Engineer: The surface this nanobody covers on its target, a PadR family transcriptional regulator from Euryarchaeota, is mostly helical and rich in phenylalanine.

The target is: MRDHKHQGRGFLSFLILWMLRNDKMNGSEITDEMEKRKGRRFSPGTIYPVLKKLKDKGLIIDDEEKRYSLTEKGKKELIIRIDNFFKSFHDLEEMRKYRNDYEQ

The starting binder is: QVQLQESGGGLVQPGGSLRLSCAASGFTFGDRVMSWVRQAPGEGREWVSSILEVFGIIYYDDSVKGRFTIARDNVKNTLYLLMDSLKSDDTAVYYCTTLSVTDYGYVVRPVWGQGTQVTVSS

The predicted pose of the binder on its target:
């Protein structure tokens, strides 16, 4: 049994911020696009709590037509997460190299 | 649990082609970084190509760009590296690896295959 089932849910907020980088999207459009990208459909019980959390943190806002978009804080957060991705990717390779060299 | 098994390596002449396969078990590809990494004798590991489909990211090292193509088959849960116009410098053990991405963007928990040998010689 896996101990890290929440990993998939945690990844959703990063992906939603990415999806909103250039466009406004309502909840239904986010769900459809998520399905297209993930290869399976997520329930409202999964998607809308993530949207609410992002909105409560001030990272996204909705308009009168319930379309979500990134705030300035949301754009900065997306950039931070992108930077973490590339930095971590580099560091992870370096760490694996160190570990392999040490335990040879 | 999570395992990767590479296949498709072999001996090929310069200019030749090979298709490497990486069969995954214990997980599905979806939201993971899937990569090919190679290691030539006496050299460090070189990142060849990566795909993170949910973000639409495909990366190729400059030395293989235009010659190699990374692809995946979600039905077979298999990652491919299509290698064309092979050169002697491409001689290496090729590894498939996968990493998770956290919600804050960190890349973690690498799983590595055992590798498959590609030898390009005349």
């Amino acid at each position: 049994m896996r101990d890290h089932k929440h990993q998939g849910r945690g990844f959703l907020s990063f992906l939603i911020l990415w999806m909103l980088r250039n466009d406004k999207m309502n909840g239904s459009e986010i769900t459809d696009e998520m399905e297209k990208r993930k290869g399976r459909r997520f329930s409202p019980g999964t998607i809308y709590p993530v949207l609410k959390k992002l909105k409560d943190k001030g990272l996204i806002i909705d308009d009168e037509e319930k379309r979500y978009s990134l705030t300035e804080k949301g754009k900065k957060e997306l950039i931070i997460r992108i930077d973490n991705f590339f930095k971590s990717f580099h560091d992870l390779e370096e760490m694996r190299k160190y570990r392999n060299d040490y335990e040879q | 649990q999570v395992q990767l098994q590479e296949s498709g390596g072999g001996l090929v002449q310069p200019g030749g082609s090979l298709r490497l396969s990486c069969a995954a078990s214990g997980f599905t590809f979806g939201d993971r970084v899937m990569s090919w990494v190679r290691q030539a004798p006496g050299e460090g590991r070189e990142w060849v190509s990566s795909i993170l489909e949910v973000f639409g990211i495909i990366y190729y090292d400059d030395s293989v760009k235009g010659r190699f193509t990374i692809a995946r088959d979600n039905v077979k849960n298999t990652l491919y590296l299509l290698m064309d116009s092979l050169k002697s410098d491409d001689t290496a053990v090729y590894y498939c690896t996968t990493l998770s991405v956290t919600d804050y963007g960190y890349v973690v928990r690498p799983v590595w295959g055992q590798g498959t040998q590609v030898t390009v010689s005349s």

How should I read the comparisons?

Analyst: Every structure and every effect on binding comes from computation, with no measurement behind it. Each candidate is built on and compared with the working design, the best so far. Numbering is sequential along each chain and follows no antibody scheme.

Engineer: In CDR2, binder Phe55 rests against target Phe11, Phe14, Leu15 and Trp18. Would p.Phe55Met be a predicted gain or loss for binding?

Analyst: A gain, so it enters the working design. The pose shifts, and Met55 gives up Leu15, keeps the aromatic contacts and adds a backbone hydrogen bond to Trp18. A flexible side chain may fit among those rings better than another ring does.

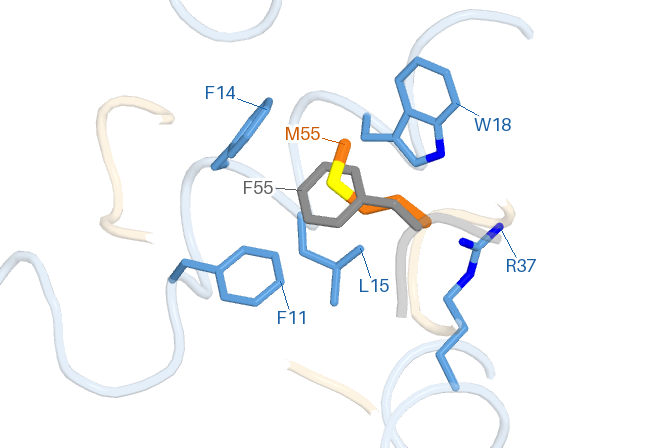
The p.Phe55Met site, with the old side chain gray, the new one orange, and target residues including Phe11, Phe14 and Trp18 blue. Throughout, dashed lines are the polar contacts of just the one model drawn; some don't hold up in repeat predictions, and the text doesn't count them.

Engineer: In CDR3, Val108 only grazes target Leu92. Is predicted binding gained or reduced with p.Val108Asn?

Analyst: Greatly reduced, and no reliable pose emerges. So slight a contact doesn't explain that; perhaps valine supports the loop's shape.

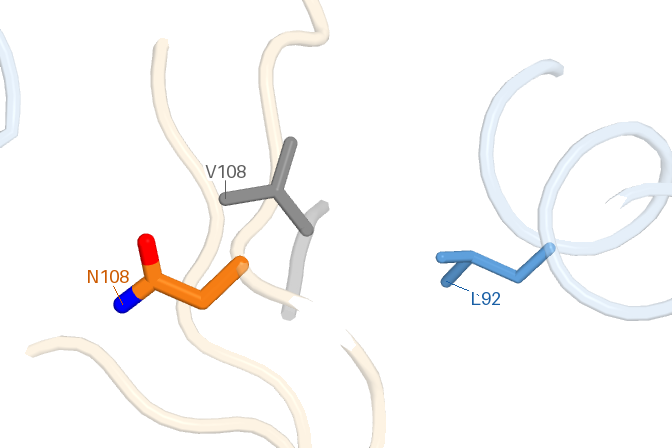
The p.Val108Asn variant laid onto the earlier pose, beside target Leu92.

Engineer: CDR3's Tyr104 touches target Met1, Gln7 and Arg81, hydrogen-bonds to Arg2's backbone, and bonds to Asn84 through its own backbone. Is modelled binding preserved, improved or reduced following p.Tyr104Gly?

Analyst: Preserved, and the working design stays as it is. In a shifted pose, glycine retains the bond to Asn84, which suggests that the ring is dispensable in this setting.

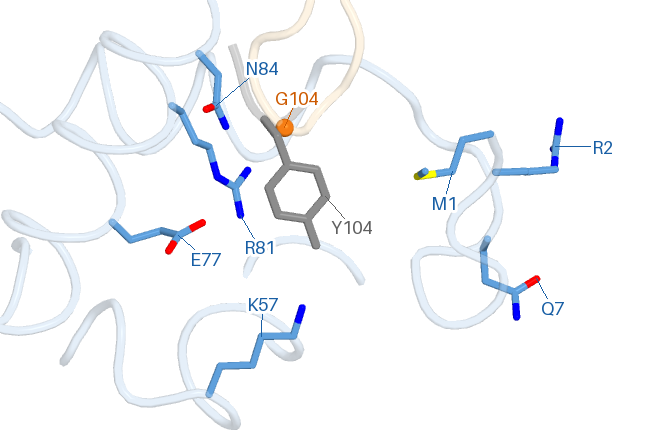
The p.Tyr104Gly site, with target Met1, Arg2, Gln7, Arg81 and Asn84.

Engineer: Leu99 and Pro110, also in CDR3, both lean on target Leu92. Is a candidate combining p.Leu99Ala and p.Pro110Ile with p.Tyr104Gly expected to bind worse?

Analyst: No, better, and all three carry forward. Neither Ala99 nor Ile110 has a steady target contact, while Gly104 still bonds to Asn84. The pose moves, bringing binder Ser50 against target Phe89 and parting binder Arg45 from target Arg96. Less repulsion between those arginines may help, but no single substitution can take the credit.

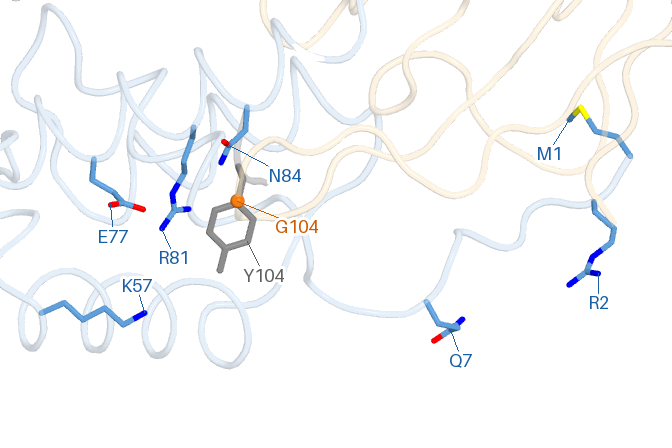
The p.Tyr104Gly site in the combined candidate, with target Met1, Arg81 and Asn84.

Engineer: Thr28 in CDR1 makes no lasting target contact. Is p.Thr28His tolerated without loss of predicted affinity?

Analyst: Yes, it is about unchanged, and the substitution isn't kept. Binder Ile57 picks up target Trp18, but histidine itself finds no partner, probably because it lies outside the interface.

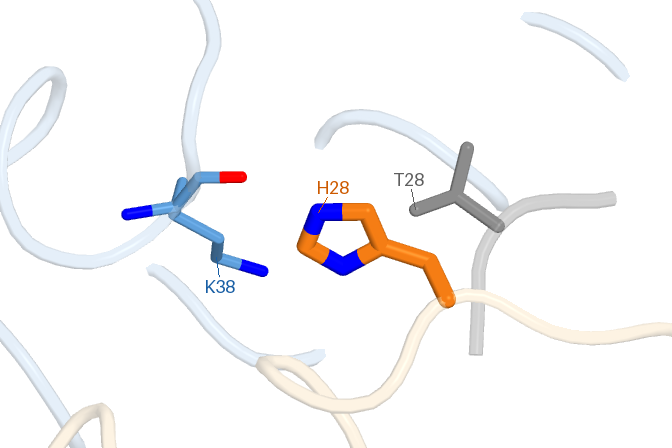
The p.Thr28His site, with target Lys38.

Engineer: In CDR3, Gly105 shares a backbone-to-backbone hydrogen bond with target Phe85, and Tyr106 touches and hydrogen-bonds to target Asn84. Would p.Gly105Gln with p.Tyr106Thr be a computed gain or loss?

Analyst: A large loss. In an altered pose, Gln105 meets target Phe11 and Phe85 but lacks the backbone bond, and Thr106 has no steady partner. The added packing seems a poor trade for the hydrogen bonds, though either substitution could be responsible.

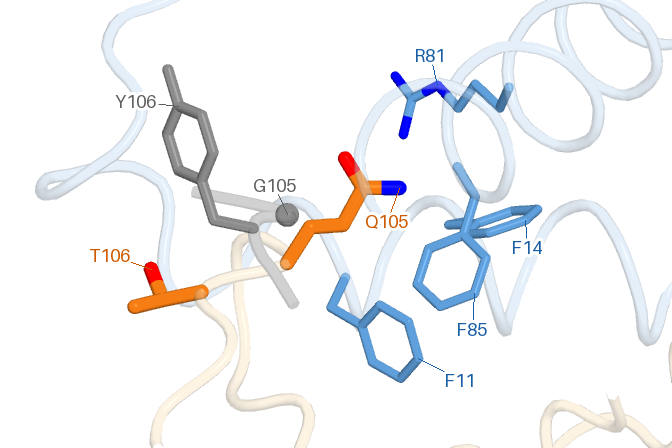
The p.Gly105Gln and p.Tyr106Thr sites, the old binder laid onto the new pose, with target Phe11 and Phe85.

Engineer: Binder Thr102 brushes target Gly10, Phe11 and Phe14. Its neighbour Asp103 hydrogen-bonds to the target backbone from Phe11 through Phe14, to Ser13's side chain and, through its own backbone, to Arg81. Is predicted binding gained or reduced with p.Thr102Ile plus p.Asp103Ser?

Analyst: Sharply reduced. The pose shifts, with Ile102 brushing the same residues. Ser103 touches Gly10 and keeps the Arg81 bond but loses the others. A carboxylate suits the exposed backbone amides at a helix's start, so its removal is the likelier cause, though it isn't isolated.

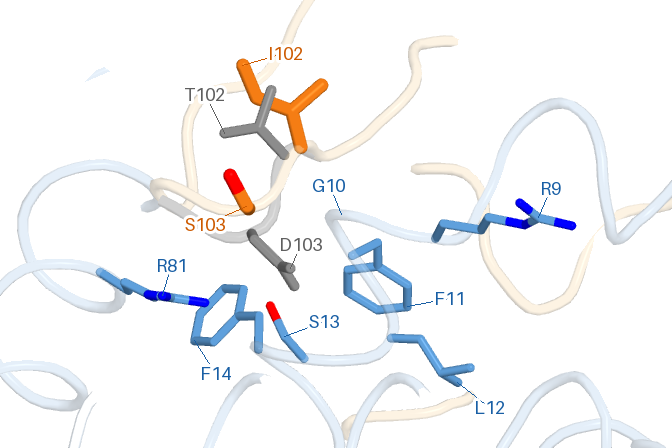
The p.Asp103Ser and p.Thr102Ile sites, with target Arg9 through Phe14 and Arg81.

Engineer: Binder Arg32 has no stable target contact, Val101 nestles against target Phe11, Phe14 and Phe85, and Gly104 bonds to Asn84. Is modelled binding preserved, improved or reduced following p.Arg32Ser, p.Val101Ser and p.Gly104Asp?

Analyst: Much reduced, with no dependable pose to read contacts from. Polar serine probably suits that phenylalanine cluster poorly, but the other substitutions may contribute.

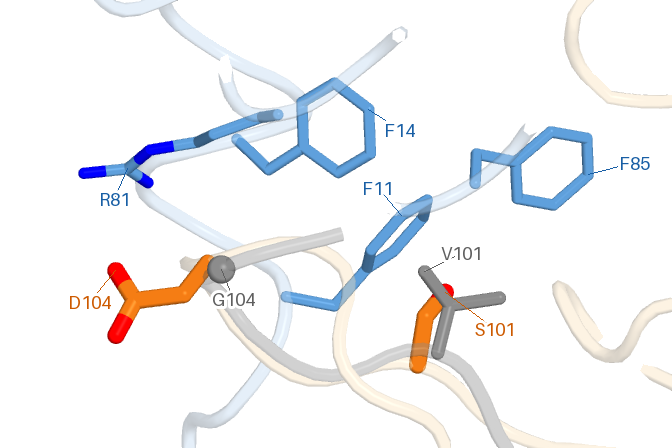
The p.Val101Ser and p.Gly104Asp sites laid onto the earlier pose, with target Phe11, Phe14, Arg81 and Phe85.

Engineer: Binder Val54 contacts target Phe11, Leu15 and Arg37, with a backbone bond to Arg37, while Met55 sits against Phe11, Phe14 and Trp18. Is a candidate with p.Val54Leu and p.Met55Tyr expected to bind worse?

Analyst: Yes, far worse, and it can't be placed with confidence. Two larger neighbouring side chains may overcrowd this patch.

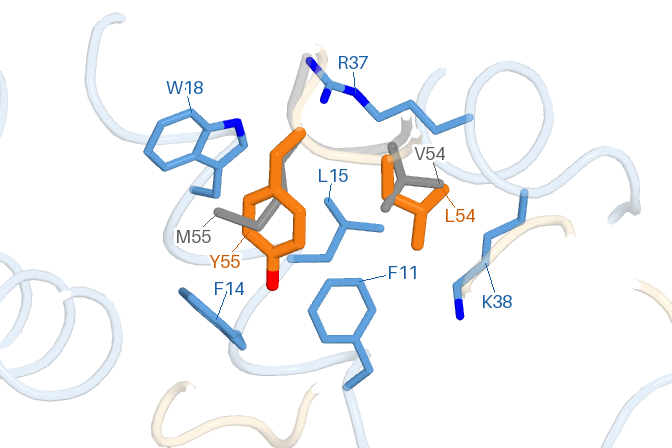
The p.Met55Tyr and p.Val54Leu sites laid onto the earlier pose, with target Phe11, Leu15, Trp18 and Arg37.

Engineer: Take binder Arg32, without a partner, Asp103, bonded to target Phe11 through Phe14, and Tyr106, on target Asn84. Are p.Arg32His, p.Asp103Gln and p.Tyr106Gln together tolerated without loss of predicted affinity?

Analyst: No, much of it is lost, and the pose is uncertain. Glutamine is longer than aspartate and uncharged, so it may not sustain the bonds at 103, although the three effects can't be separated.

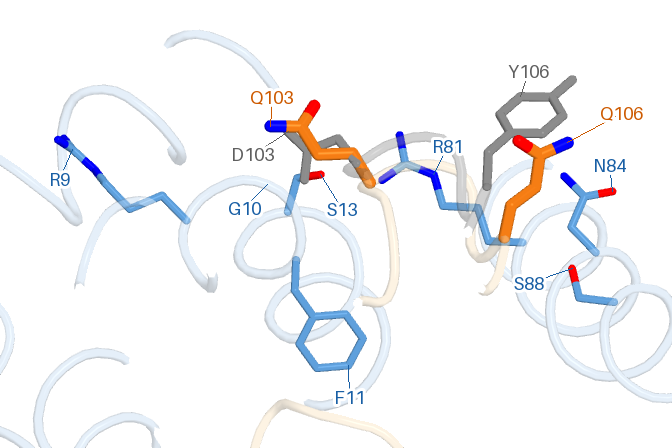
The p.Asp103Gln and p.Tyr106Gln sites, with target Phe11, Ser13, Arg81 and Asn84.

Engineer: Would p.Thr102Ser with p.Tyr106Pro, changing the light touch around target Phe11 and the bond to Asn84, be a computed gain or loss?

Analyst: A loss. Ser102 has no steady contact, and Pro106 only skims target Leu92 and Arg96. As the pose shifts, binder Asp103 also loses its bonds to the backbone of Leu12 and Ser13. Proline can't reproduce tyrosine's hydrogen bond and may bend the loop, though serine could share the blame.

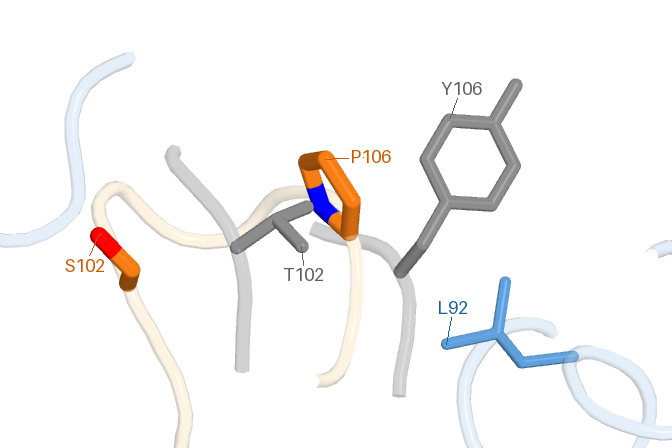
The p.Tyr106Pro and p.Thr102Ser sites, the old binder laid onto the new pose, with target Leu92.

Engineer: Leu52 in CDR2 lies against target Phe85. Is predicted binding gained or reduced with p.Leu52Tyr?

Analyst: Heavily reduced. Tyrosine reaches target Phe11 as well as Phe85, but binder Asp103 loses its bond to Leu12's backbone. Placing a hydroxyl among nonpolar rings, without a bonding partner, may be costly.

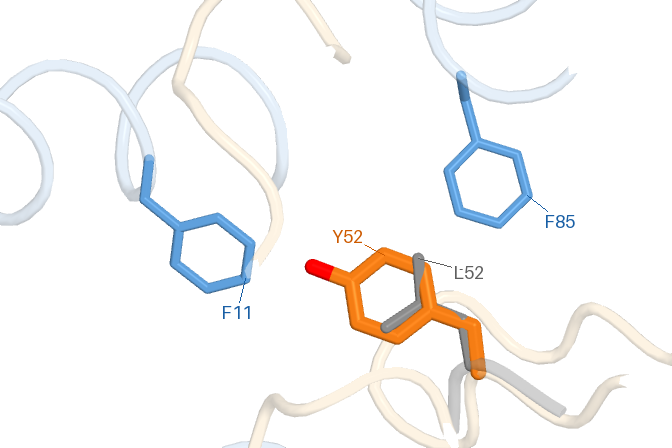
The p.Leu52Tyr site, the old binder laid onto the new pose, with target Phe11 and Phe85.

Engineer: Gly26 in CDR1 has no regular target contact, while Thr102 and Asp103 face the target stretch around Phe11. Is modelled binding preserved, improved or reduced following p.Gly26Glu, p.Thr102Leu and p.Asp103Trp?

Analyst: Reduced by a wide margin, with no trustworthy pose. Bulky tryptophan can't accept hydrogen bonds as aspartate does, a plausible cause, though it doesn't change alone.

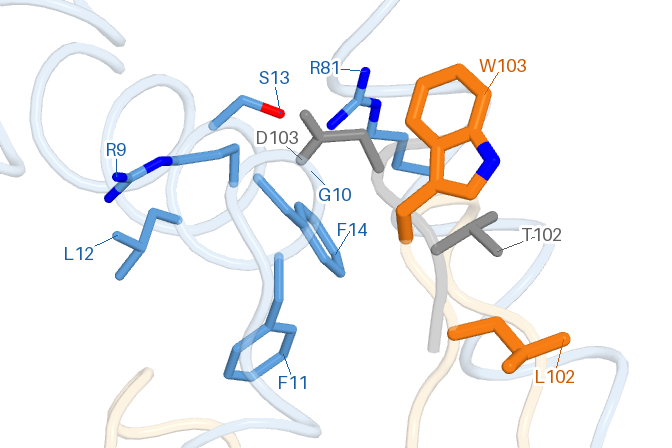
The p.Asp103Trp and p.Thr102Leu sites, with target Arg9 through Phe14 and Arg81.

Engineer: Back at binder Leu52, against target Phe85, is the p.Leu52Phe candidate expected to bind worse?

Analyst: No, about equally, so leucine stays. Phenylalanine touches target Phe11 and Phe85 just as tyrosine does. That points to the hydroxyl, more than ring size, as tyrosine's problem.

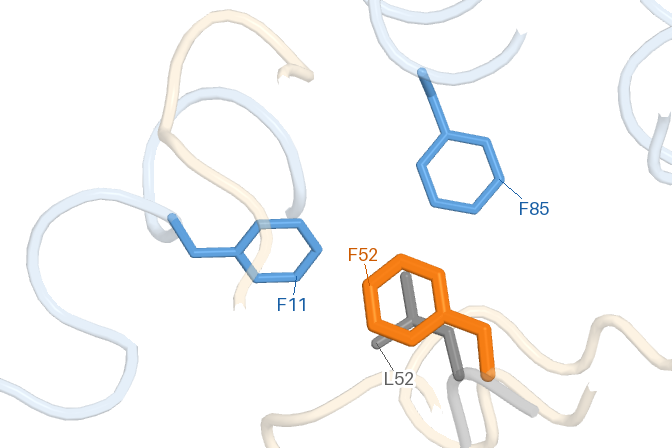
The p.Leu52Phe site, with target Phe11 and Phe85.

Engineer: CDR2's Tyr59 touches target Asp91, Val101 sits against Phe11, Phe14 and Phe85, and Gly105 bonds to Phe85's backbone. Are p.Tyr59Phe, p.Val101Ile and p.Gly105Met together tolerated without loss of predicted affinity?

Analyst: No, it falls steeply. Phe59 meets target Phe85 and Phe86, and Ile101 loses Phe14. Met105 keeps the backbone bond and presses on Phe14, Arg81 and Phe85. The pose shifts, costing binder Val54 its bond to Arg37 and binder Asp31 its packing against Lys38. Added bulk may displace the binder, but no one substitution is singled out.

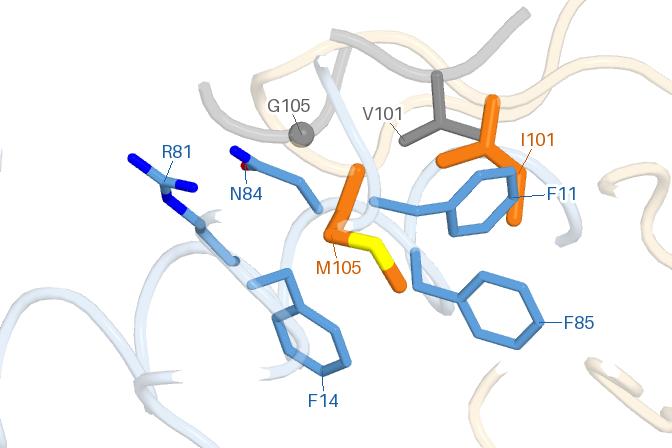
The p.Gly105Met and p.Val101Ile sites, with target Phe11, Phe14, Arg81 and Phe85.

Engineer: Ile57 in CDR2 scarcely reaches target Trp18, Glu94 and Met95, and Gly104 offers only its backbone bond to Asn84. Would p.Ile57Leu with p.Gly104Tyr be a predicted gain or loss?

Analyst: A large gain, and both are kept. Leu57 settles against target Trp18, Phe85 and Phe86. The restored Tyr104 lies on Arg81 and keeps the Asn84 bond, while binder Asp103 adds a backbone-to-backbone bond with Gly10. Leucine's shape may suit the aromatic patch better. The earlier indifference to tyrosine at 104 supports that reading, but the background differs, so both substitutions may matter.

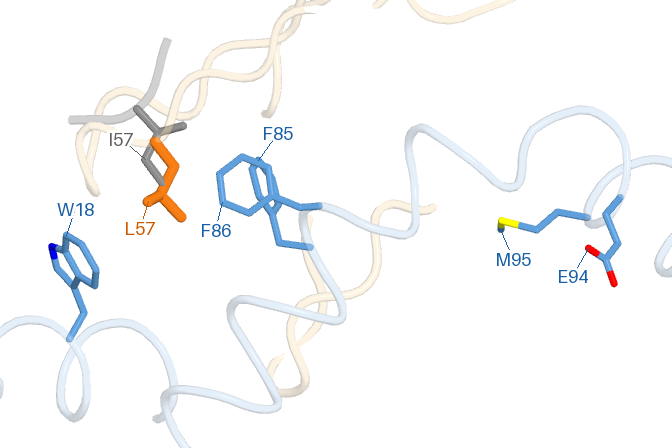
The p.Ile57Leu site, with target Trp18, Phe85, Phe86, Glu94 and Met95.

Engineer: Which design comes out best overall?

Analyst: That one, which ranks far above the start and has a confidently predicted interface. It carries p.Phe55Met, p.Ile57Leu, p.Leu99Ala and p.Pro110Ile.

Its sequence is: QVQLQESGGGLVQPGGSLRLSCAASGFTFGDRVMSWVRQAPGEGREWVSSILEVMGLIYYDDSVKGRFTIARDNVKNTLYLLMDSLKSDDTAVYYCTTASVTDYGYVVRIVWGQGTQVTVSS

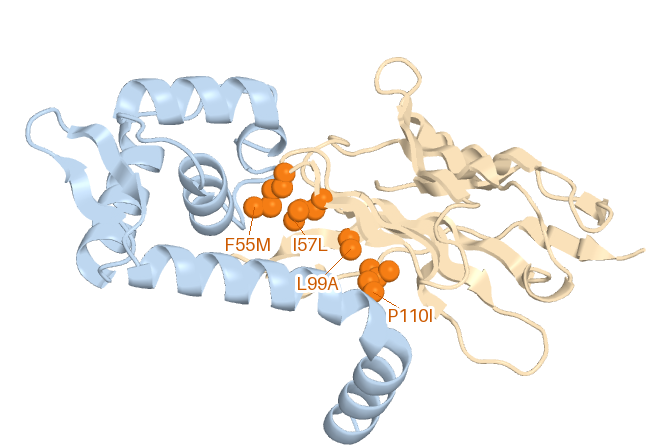
The whole final complex, with the target pale blue, the binder pale orange and side chains that differ from the start as orange spheres.

Engineer: What does this target want from a binder?

Analyst: The predictions favor covering its aromatic surface with moderately sized nonpolar side chains: binder Val54, Met55, Leu57, Val101 and Val107, with leucine or phenylalanine at 52. They also favor Asp103 bonded to the backbone around target Ser13, Gly105 paired with Phe85's backbone, and Tyr106 on Asn84. Much of that rests on modelled contacts and combined substitutions.

They disfavor tyrosine at binder position 52, asparagine in place of Val108, and combinations that replace Asp103 or Tyr106, enlarge Gly105, or add bulk at both 54 and 55. Extra packing is no sure gain in these models, especially when existing hydrogen bonds are lost along the way.